Engineer: The target is bacterial holo-[acyl-carrier-protein] synthase: MTIFGTGIDLVEIKRFADVVDRFGERFLKRVFTESELAYCLSRPNFEMHLAARFAAKEAVSKALGTGWGSFSWRDIEVNNDPSGAPKVNLSGGAAKIFAESKGEGMLISISHTKDMAIAQAIIIKGKREEG

The starting nanobody, numbered sequentially along its chain, is: QLQLVESGGGLVQPGGSLRLSCEASGFSVSRNNMYWYRQAPGKQRELVAFISSKGLTIYADSVKGRFTISRDNAKNTVYLQMNSLRPEDTAIYYCVTVRHEGPRMVKYWGKGTPVTVSS

Modelled complex:
């Protein structure tokens, strides 16, 4: 197993919520897909769930290594599988950059407290090595 | 004791308008996030419009610019103004809120109001 990129991002939930309050729907639709909004808005603490996804998008962007100039926020979609584990789906420019990389998989992990959300992204290649 | 009662649905021609109402009891619409969902025949329920307790509104892309969610706190009522209706808007429309009941998150659904857009 080889690691080709890593990224980590920490988001203060209160400050993220202030941005949402200030800029509203236009900001949210620029950053999040309809699927992400449908899931997060269905939760009572929707700002926390959005902040966690924002952190994940930032972490993935850092792991890809090219910055946001090469793709949009919506190109990185974070969804939960049936077990509740977060999964990332890439489209557009982000998918192109990942396909051109030597990486074969991307792993994400998300955690939060009442005040902070953190996400990590790791780009990997190959099967688990022996020994 | 928590109730959500929708009204205002009906049959309307394409291009027409309807205003849905959702009268809430047992809680305050001003202190809760409120939702309009719809379910077309054979499809899953989808979020149509959202209004947060702070007044943030979000719309599904398919209805943006045609539908407006609002509320009247004095009447404890949420509205969905639907303009420029299309046949694909045909669905049962549900008023929804979500609340914590101890450790559980509970969705409260109204019984729905049917909307048919047909010539």
């Amino acid at each position: 197993m080889t690691i080709f990129g890593t990224g980590i991002d920490l988001v203060e939930i209160k400050r993220f919520a202030d941005v949402v309050d200030r800029f509203g729907e236009r900001f949210l639709k620029r950053v999040f897909t309809e699927s992400e909004l449908a899931y997060c808005l269905s939760r009572p603490n929707f700002e926390m769930h959005l902040a966690a996804r924002f952190a994940a998008k930032e972490a993935v962007s850092k792991a890809l290594g090219t910055g946001w100039g090469s793709f949009s926020w919506r190109d990185i979609e974070v969804n939960n599988d049936p077990s509740g584990a977060p999964k990332v789906n890439l489209s557009g420019g982000a998918a192109k950059i990942f396909a051109e990389s030597k990486g074969e998989g991307m792993l994400i992990s998300i955690s939060h407290t009442k005040d902070m959300a953190i996400a990590q992204a790791i780009i990997i290649k190959g099967k688990r090595e022996e020994g | 004791q928590l109730q959500l009662v929708e009204s205002g649905g009906g049959l309307v021609q394409p291009g027409g308008s309807l205003r849905l109402s959702c009268e809430a009891s047992g809680f305050s619409v001003s202190r809760n996030n409120m939702y309009w969902y719809r379910q077309a025949p054979g499809k899953q329920r989808e979020l149509v419009a959202f209004i947060s307790s702070k007044g943030l509104t979000i719309y599904a892309d398919s209805v943006k610019g045609r539908f407006t969610i609002s509320r009247d706190n004095a009447k404890n009522t949420v509205y969905l103004q639907m303009n420029s209706l299309r046949p694909e808007d045909t669905a049962i429309y549900y008023c929804v809120t979500v609340r914590h009941e101890g450790p559980r998150m509970v969705k409260y659904w109204g019984k729905g109001t049917p909307v048919t857009v047909s010539s």

Analyst: All the structures and binding outcomes here are computed, and none is an experimental measurement.

Engineer: What do Ser53Ile and Lys54Asn do together in the binder's CDR2?

Analyst: The mutant is predicted to bind more weakly. Ser53 has no steady target contact, while Lys54 forms a salt bridge with the target's Asp21. Losing that charge pair may be the cost, but the changes come together and the mutant has no reliable pose.

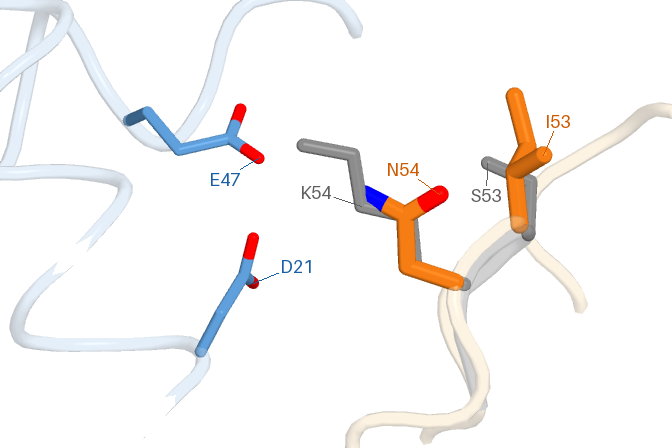
Ser53Ile and Lys54Asn near target Asp21 and Glu47, with old side chains gray, new ones orange and target residues blue. Throughout, dashed lines are the polar contacts of just the one model drawn; only those that persist from model to model count as bonds in the text.

Engineer: How about Leu56Lys in CDR2 with Val98Ala in CDR3?

Analyst: Predicted binding is greatly reduced. Leu56 rests against the target's Gly24 and Phe46, and Val98 against its Pro44. Adding a charge and shortening a side chain could weaken both nonpolar contacts, though the mutant's placement is uncertain.

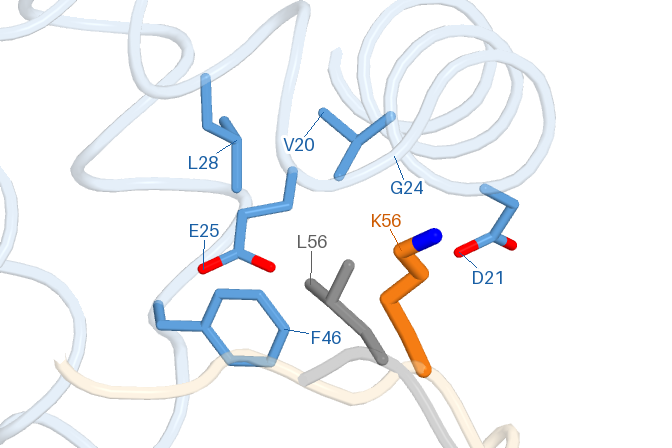
Leu56Lys beside target Gly24, Leu28 and Phe46.

Engineer: And Leu56Gln with its neighbour Thr57Arg?

Analyst: That pair is expected to hurt badly. Thr57 only grazes the target's Glu25, so I suspect that polar glutamine replaces leucine poorly against target Phe46. Without a dependable pose or separate mutants, arginine could also be responsible.

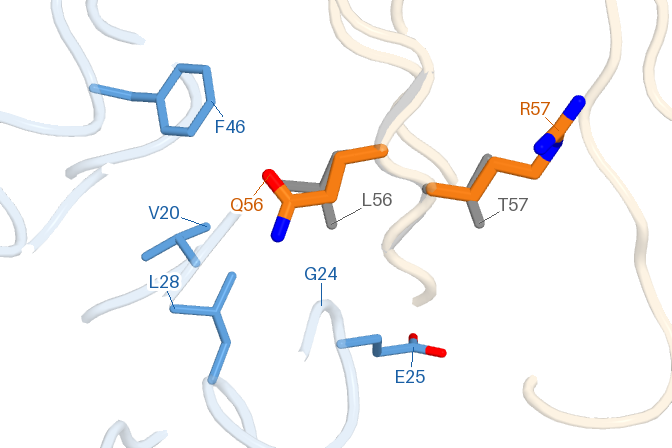
Leu56Gln and Thr57Arg, laid onto the earlier design's pose, near target Gly24, Glu25 and Phe46.

Engineer: What does His100Gln do in CDR3?

Analyst: It is predicted to bind more tightly, and replaces the starting design as the current lead. Histidine lies against the target's Pro44, whereas glutamine only brushes it. The contacts do not explain the gain.

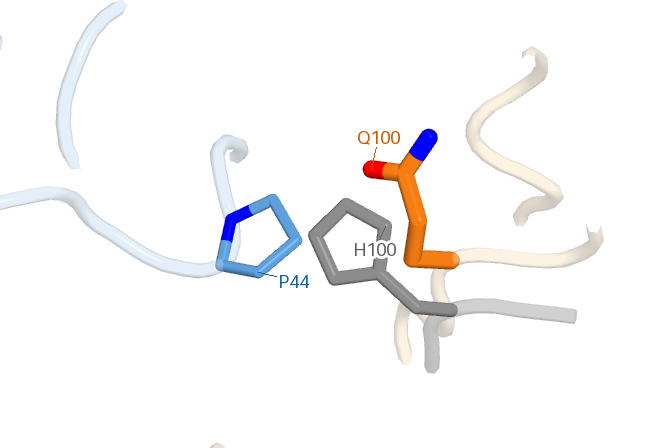
His100Gln beside target Pro44.

Engineer: On that background, what about Lys54His with Leu56Tyr?

Analyst: This mutant is predicted to bind far worse. In the current lead, Lys54 pairs with both Asp21 and Glu47 of the target, and Leu56 meets its Gly24 and Phe46. Histidine is mostly neutral and tyrosine is bulkier than leucine, so either could interfere, but no trustworthy pose shows how.

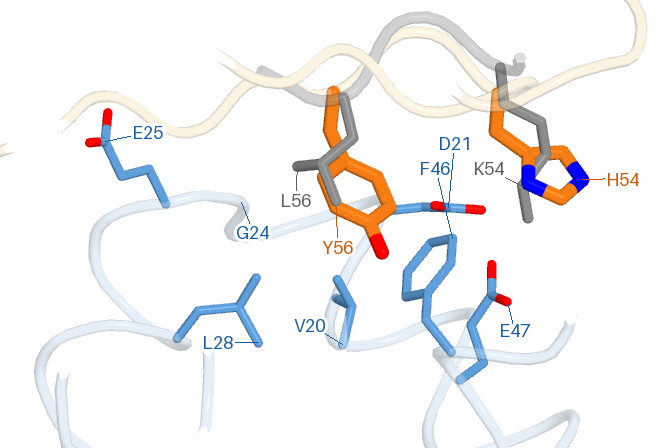
Lys54His and Leu56Tyr near target Asp21, Gly24, Phe46 and Glu47.

Engineer: How does Met105Leu fare in CDR3?

Analyst: Predicted binding is reduced. Both side chains lie against Arg43 and Pro44 in a target loop, so the contacts give no clear reason. Branched leucine may follow that surface less well than flexible methionine.

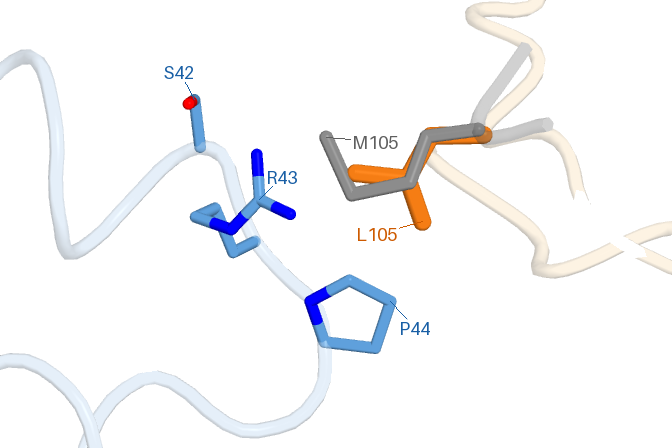
Met105Leu beside target Ser42, Arg43 and Pro44.

Engineer: What about Tyr35Ser in CDR1 together with Met105Tyr?

Analyst: The pair is expected to help, and both changes enter the current lead. Tyr105 keeps the contacts with target Arg43 and Pro44 and adds a hydrogen bond to Asn45. Ser35 gives up tyrosine's hydrogen bond to the target's Leu41 backbone and its packing against Leu41 and Ser42, while the binder's framework Leu47 now reaches Leu41. This mutant alone cannot divide the credit.

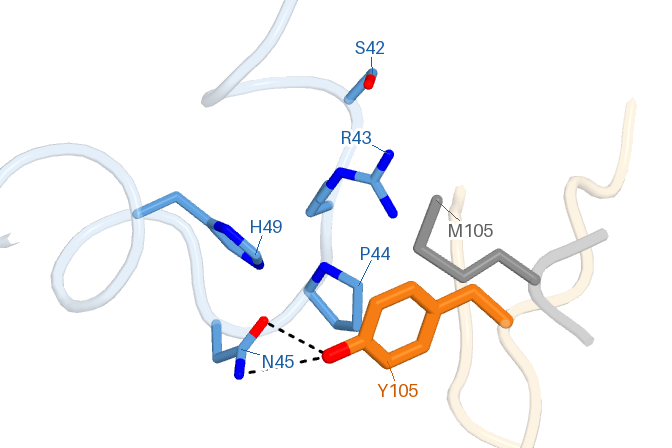
Met105Tyr near target Arg43, Pro44 and Asn45.

Engineer: What happens with Leu56Phe alone?

Analyst: It is predicted to bind much more weakly. The ring keeps target Phe46 and reaches Val20 and Leu28, but leaves Gly24, and the binder's Ser52 loses contact with Phe46. Since charged, polar and aromatic replacements all appear in poorer mutants, I infer that this spot favors leucine's size and shape as well as its nonpolar character.

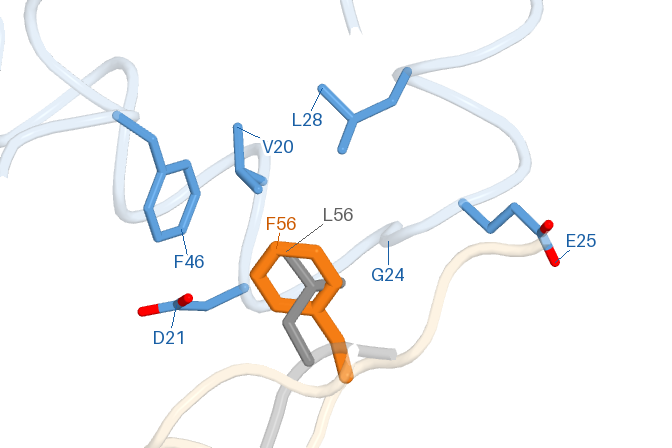
Leu56Phe among target Val20, Gly24, Leu28 and Phe46.

Engineer: And Lys54Tyr?

Analyst: That change is expected to hurt. Tyrosine touches the target's Asp21, Phe46 and Glu47 and hydrogen-bonds to Glu47, but the salt bridge to Asp21 goes, as does the bond from binder Tyr105 to target Asn45. A positive charge seems to suit these acidic residues better than extra packing, consistent with the asparagine and histidine mutants.

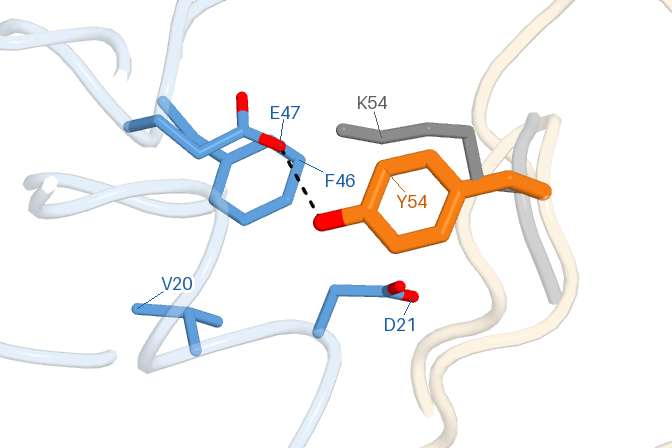
Lys54Tyr near target Asp21, Phe46 and Glu47.

Engineer: What does adding a hydroxyl through Phe50Tyr do in CDR2?

Analyst: Predicted binding is sharply reduced. Either ring sits against the target's Leu41 and Phe46, but the binder's Asn33 loses its contact with Phe46. The hydroxyl may crowd this nonpolar patch, or be buried without a hydrogen-bond partner.

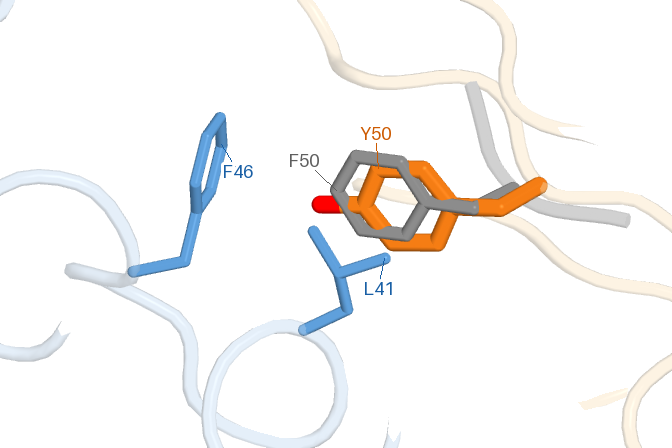
Phe50Tyr against target Leu41 and Phe46.

Engineer: How about Asn33Trp in CDR1 with Val98Ile?

Analyst: Together they are predicted to bind far worse. Asn33 hydrogen-bonds to the backbone of target Pro44 and touches Phe46, while Val98 also meets Pro44. Two larger side chains may overfill the space beside this loop, but the mutant cannot be placed with confidence.

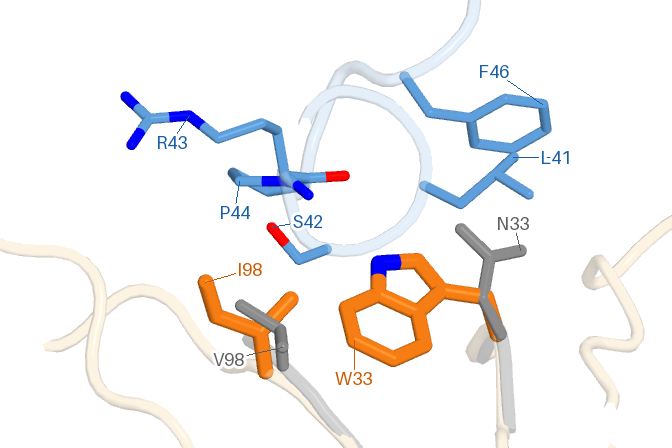
Asn33Trp and Val98Ile near target Leu41, Pro44 and Phe46.

Engineer: And Asn33Gln by itself?

Analyst: Predicted binding is improved, so Gln33 joins the current lead. Longer by one carbon, it trades asparagine's contacts for hydrogen bonds to the backbone of target Leu41 and Arg43. The binder's Val98 now also touches Arg43, and its Tyr105 switches hydrogen-bond partner from Asn45 to Arg43. The added reach probably positions the amide better along the target backbone.

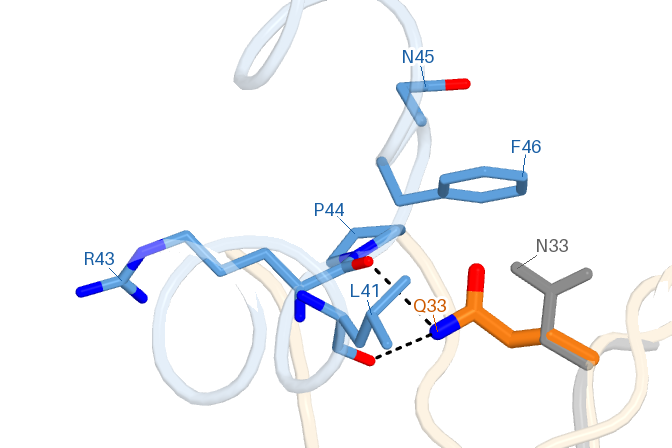
Asn33Gln beside target Leu41, Arg43, Pro44 and Phe46.

Engineer: What if Ser35Tyr restores the starting residue there?

Analyst: It is expected to hurt a great deal. Serine has no steady contact, and tyrosine regains its bond to the target's Leu41 backbone and its packing against Leu41 and Ser42. Binder Gln33 also picks up target Pro44. However, binder Lys54 loses target Glu47, and target Arg43 loses both the Val98 contact and the Tyr105 hydrogen bond. In this background, a small residue apparently lets the rest of the interface settle better.

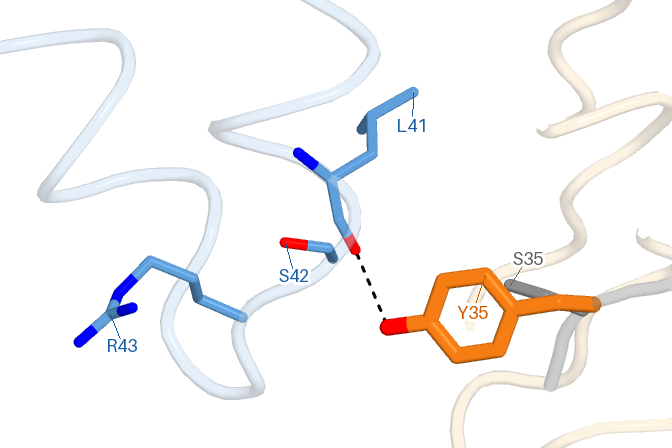
Ser35Tyr near target Leu41, Ser42 and Arg43.

Engineer: What is the effect of Val98His?

Analyst: The mutant is predicted to bind much more weakly. Valine lies against target Arg43 and Pro44, whereas histidine touches Ser42 and bonds to its backbone. Binder Tyr105 also shifts its hydrogen bond from Arg43 to that backbone, and binder Lys54 loses target Glu47. The larger, polar ring may unseat CDR3 from its place on the loop.

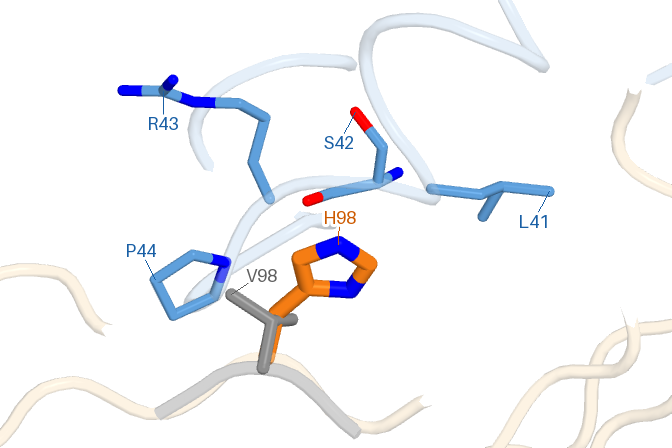
Val98His beside target Ser42, Arg43 and Pro44.

Engineer: How about Gln33Tyr with Lys107Ser in CDR3?

Analyst: Predicted binding is greatly reduced. Tyr33 covers target Arg43, Pro44 and Phe46 and keeps the backbone bond to Arg43, but drops the one to Leu41. Ser107 gives up lysine's contact with target Ser42. The binder's Lys54 also loses its bridge to Glu47, and its Tyr105 the bond to Arg43. Either change could be responsible.

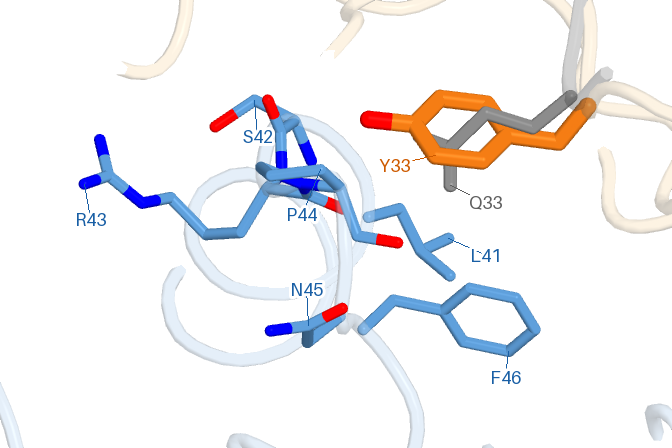
Gln33Tyr near target Leu41, Arg43, Pro44 and Phe46.

Engineer: What about Phe50Tyr combined with Tyr105Val?

Analyst: This combination is predicted to bind far worse. Tyr50 retains the contacts with target Leu41 and Phe46, but Val105 touches only Pro44, losing Arg43 entirely. Binder Leu47 leaves Leu41, while binder Val98 gains target Ser42. Phe50Tyr is already costly alone, so valine's share is unclear.

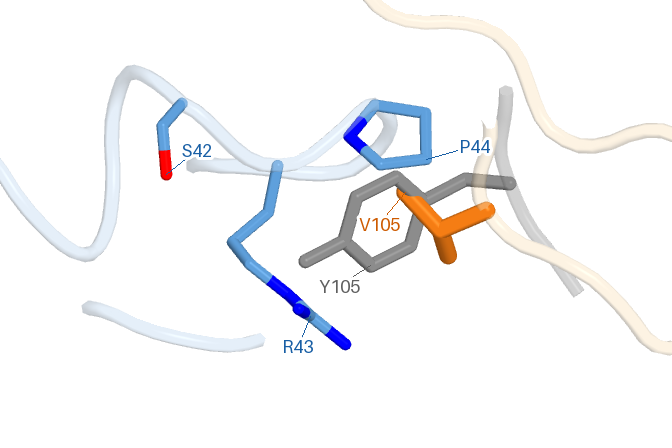
Tyr105Val beside target Ser42, Arg43 and Pro44.

Engineer: What does the shorter amide of Gln100Asn do?

Analyst: It is expected to hurt. In the current lead, Gln100 rests on the target's Pro44, while asparagine only skims Pro44 and Asn45. The salt bridge from binder Lys54 to target Glu47 also goes. Glutamine's reach and flexibility may fit better than either asparagine or histidine.

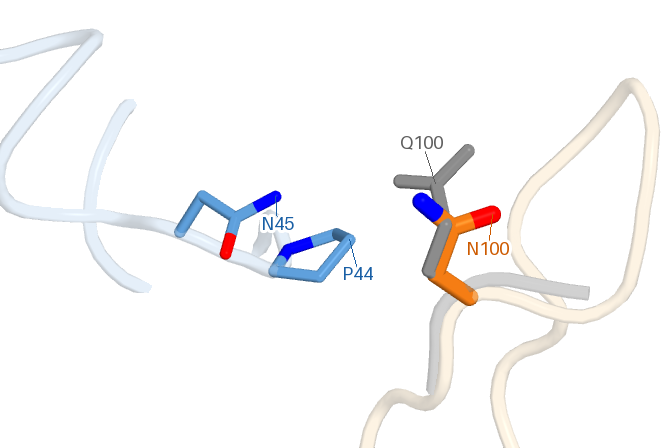
Gln100Asn near target Pro44 and Asn45.

Engineer: And Phe50Trp?

Analyst: It is predicted to bind far more weakly. Tryptophan keeps the contacts with target Leu41 and Phe46 and adds a hydrogen bond to the Leu41 backbone. Yet the binder's Leu47, Lys54 and Leu56 lose target Leu41, Glu47 and Phe46, respectively. As with tyrosine, a side chain larger than phenylalanine seems to displace its neighbours.

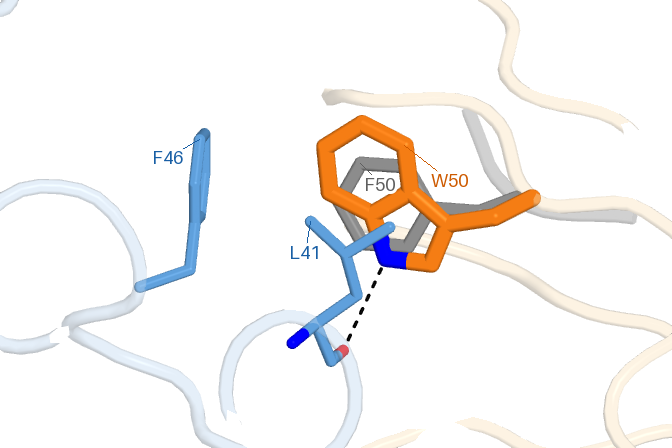
Phe50Trp against target Leu41 and Phe46.

Engineer: Which design comes out best overall?

Analyst: The current lead, carrying Asn33Gln, Tyr35Ser, His100Gln and Met105Tyr, is predicted to bind far more tightly than the start, with a confidently modelled interface. Its sequence is: QLQLVESGGGLVQPGGSLRLSCEASGFSVSRNQMSWYRQAPGKQRELVAFISSKGLTIYADSVKGRFTISRDNAKNTVYLQMNSLRPEDTAIYYCVTVRQEGPRYVKYWGKGTPVTVSS

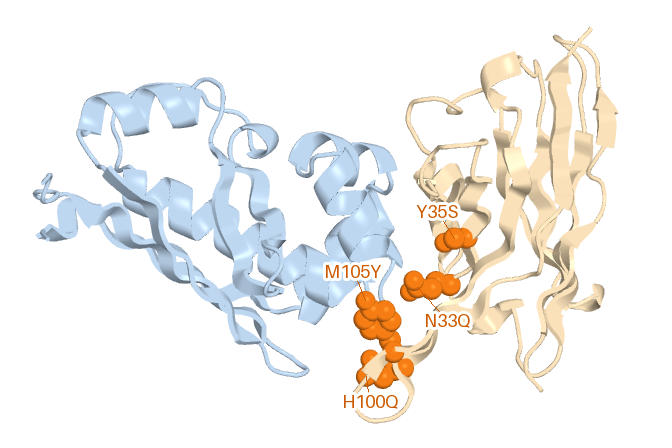
The whole final complex, with the target pale blue, the binder pale orange and side chains that differ from the start as orange spheres.

Engineer: What does this target want from a binder?

Analyst: The predictions favor closely fitted nonpolar side chains over the target's Leu41 and Phe46, chiefly binder Phe50 and Leu56, supported by Leu47 and Ile58. They also favor a positive Lys54 beside target Asp21 and Glu47.

Along the target's Leu41 to Pro44 stretch, they favor binder Gln33 for backbone hydrogen bonds, compact Val98 and flexible Gln100 for packing, and a small Ser35 that appears to leave room. Binder Tyr105 both packs and hydrogen-bonds there, though its benefit is never isolated. The binder's Tyr59, Asp61 and Lys64 add polar contacts with target Glu25, Lys29 and Glu34, but no mutant tests them.

The predictions argue against enlarging binder positions 50 or 35, replacing Leu56, removing the charge at 54 or putting histidine at 98. A new contact here often comes at the expense of existing ones, so each change is best judged across the whole interface.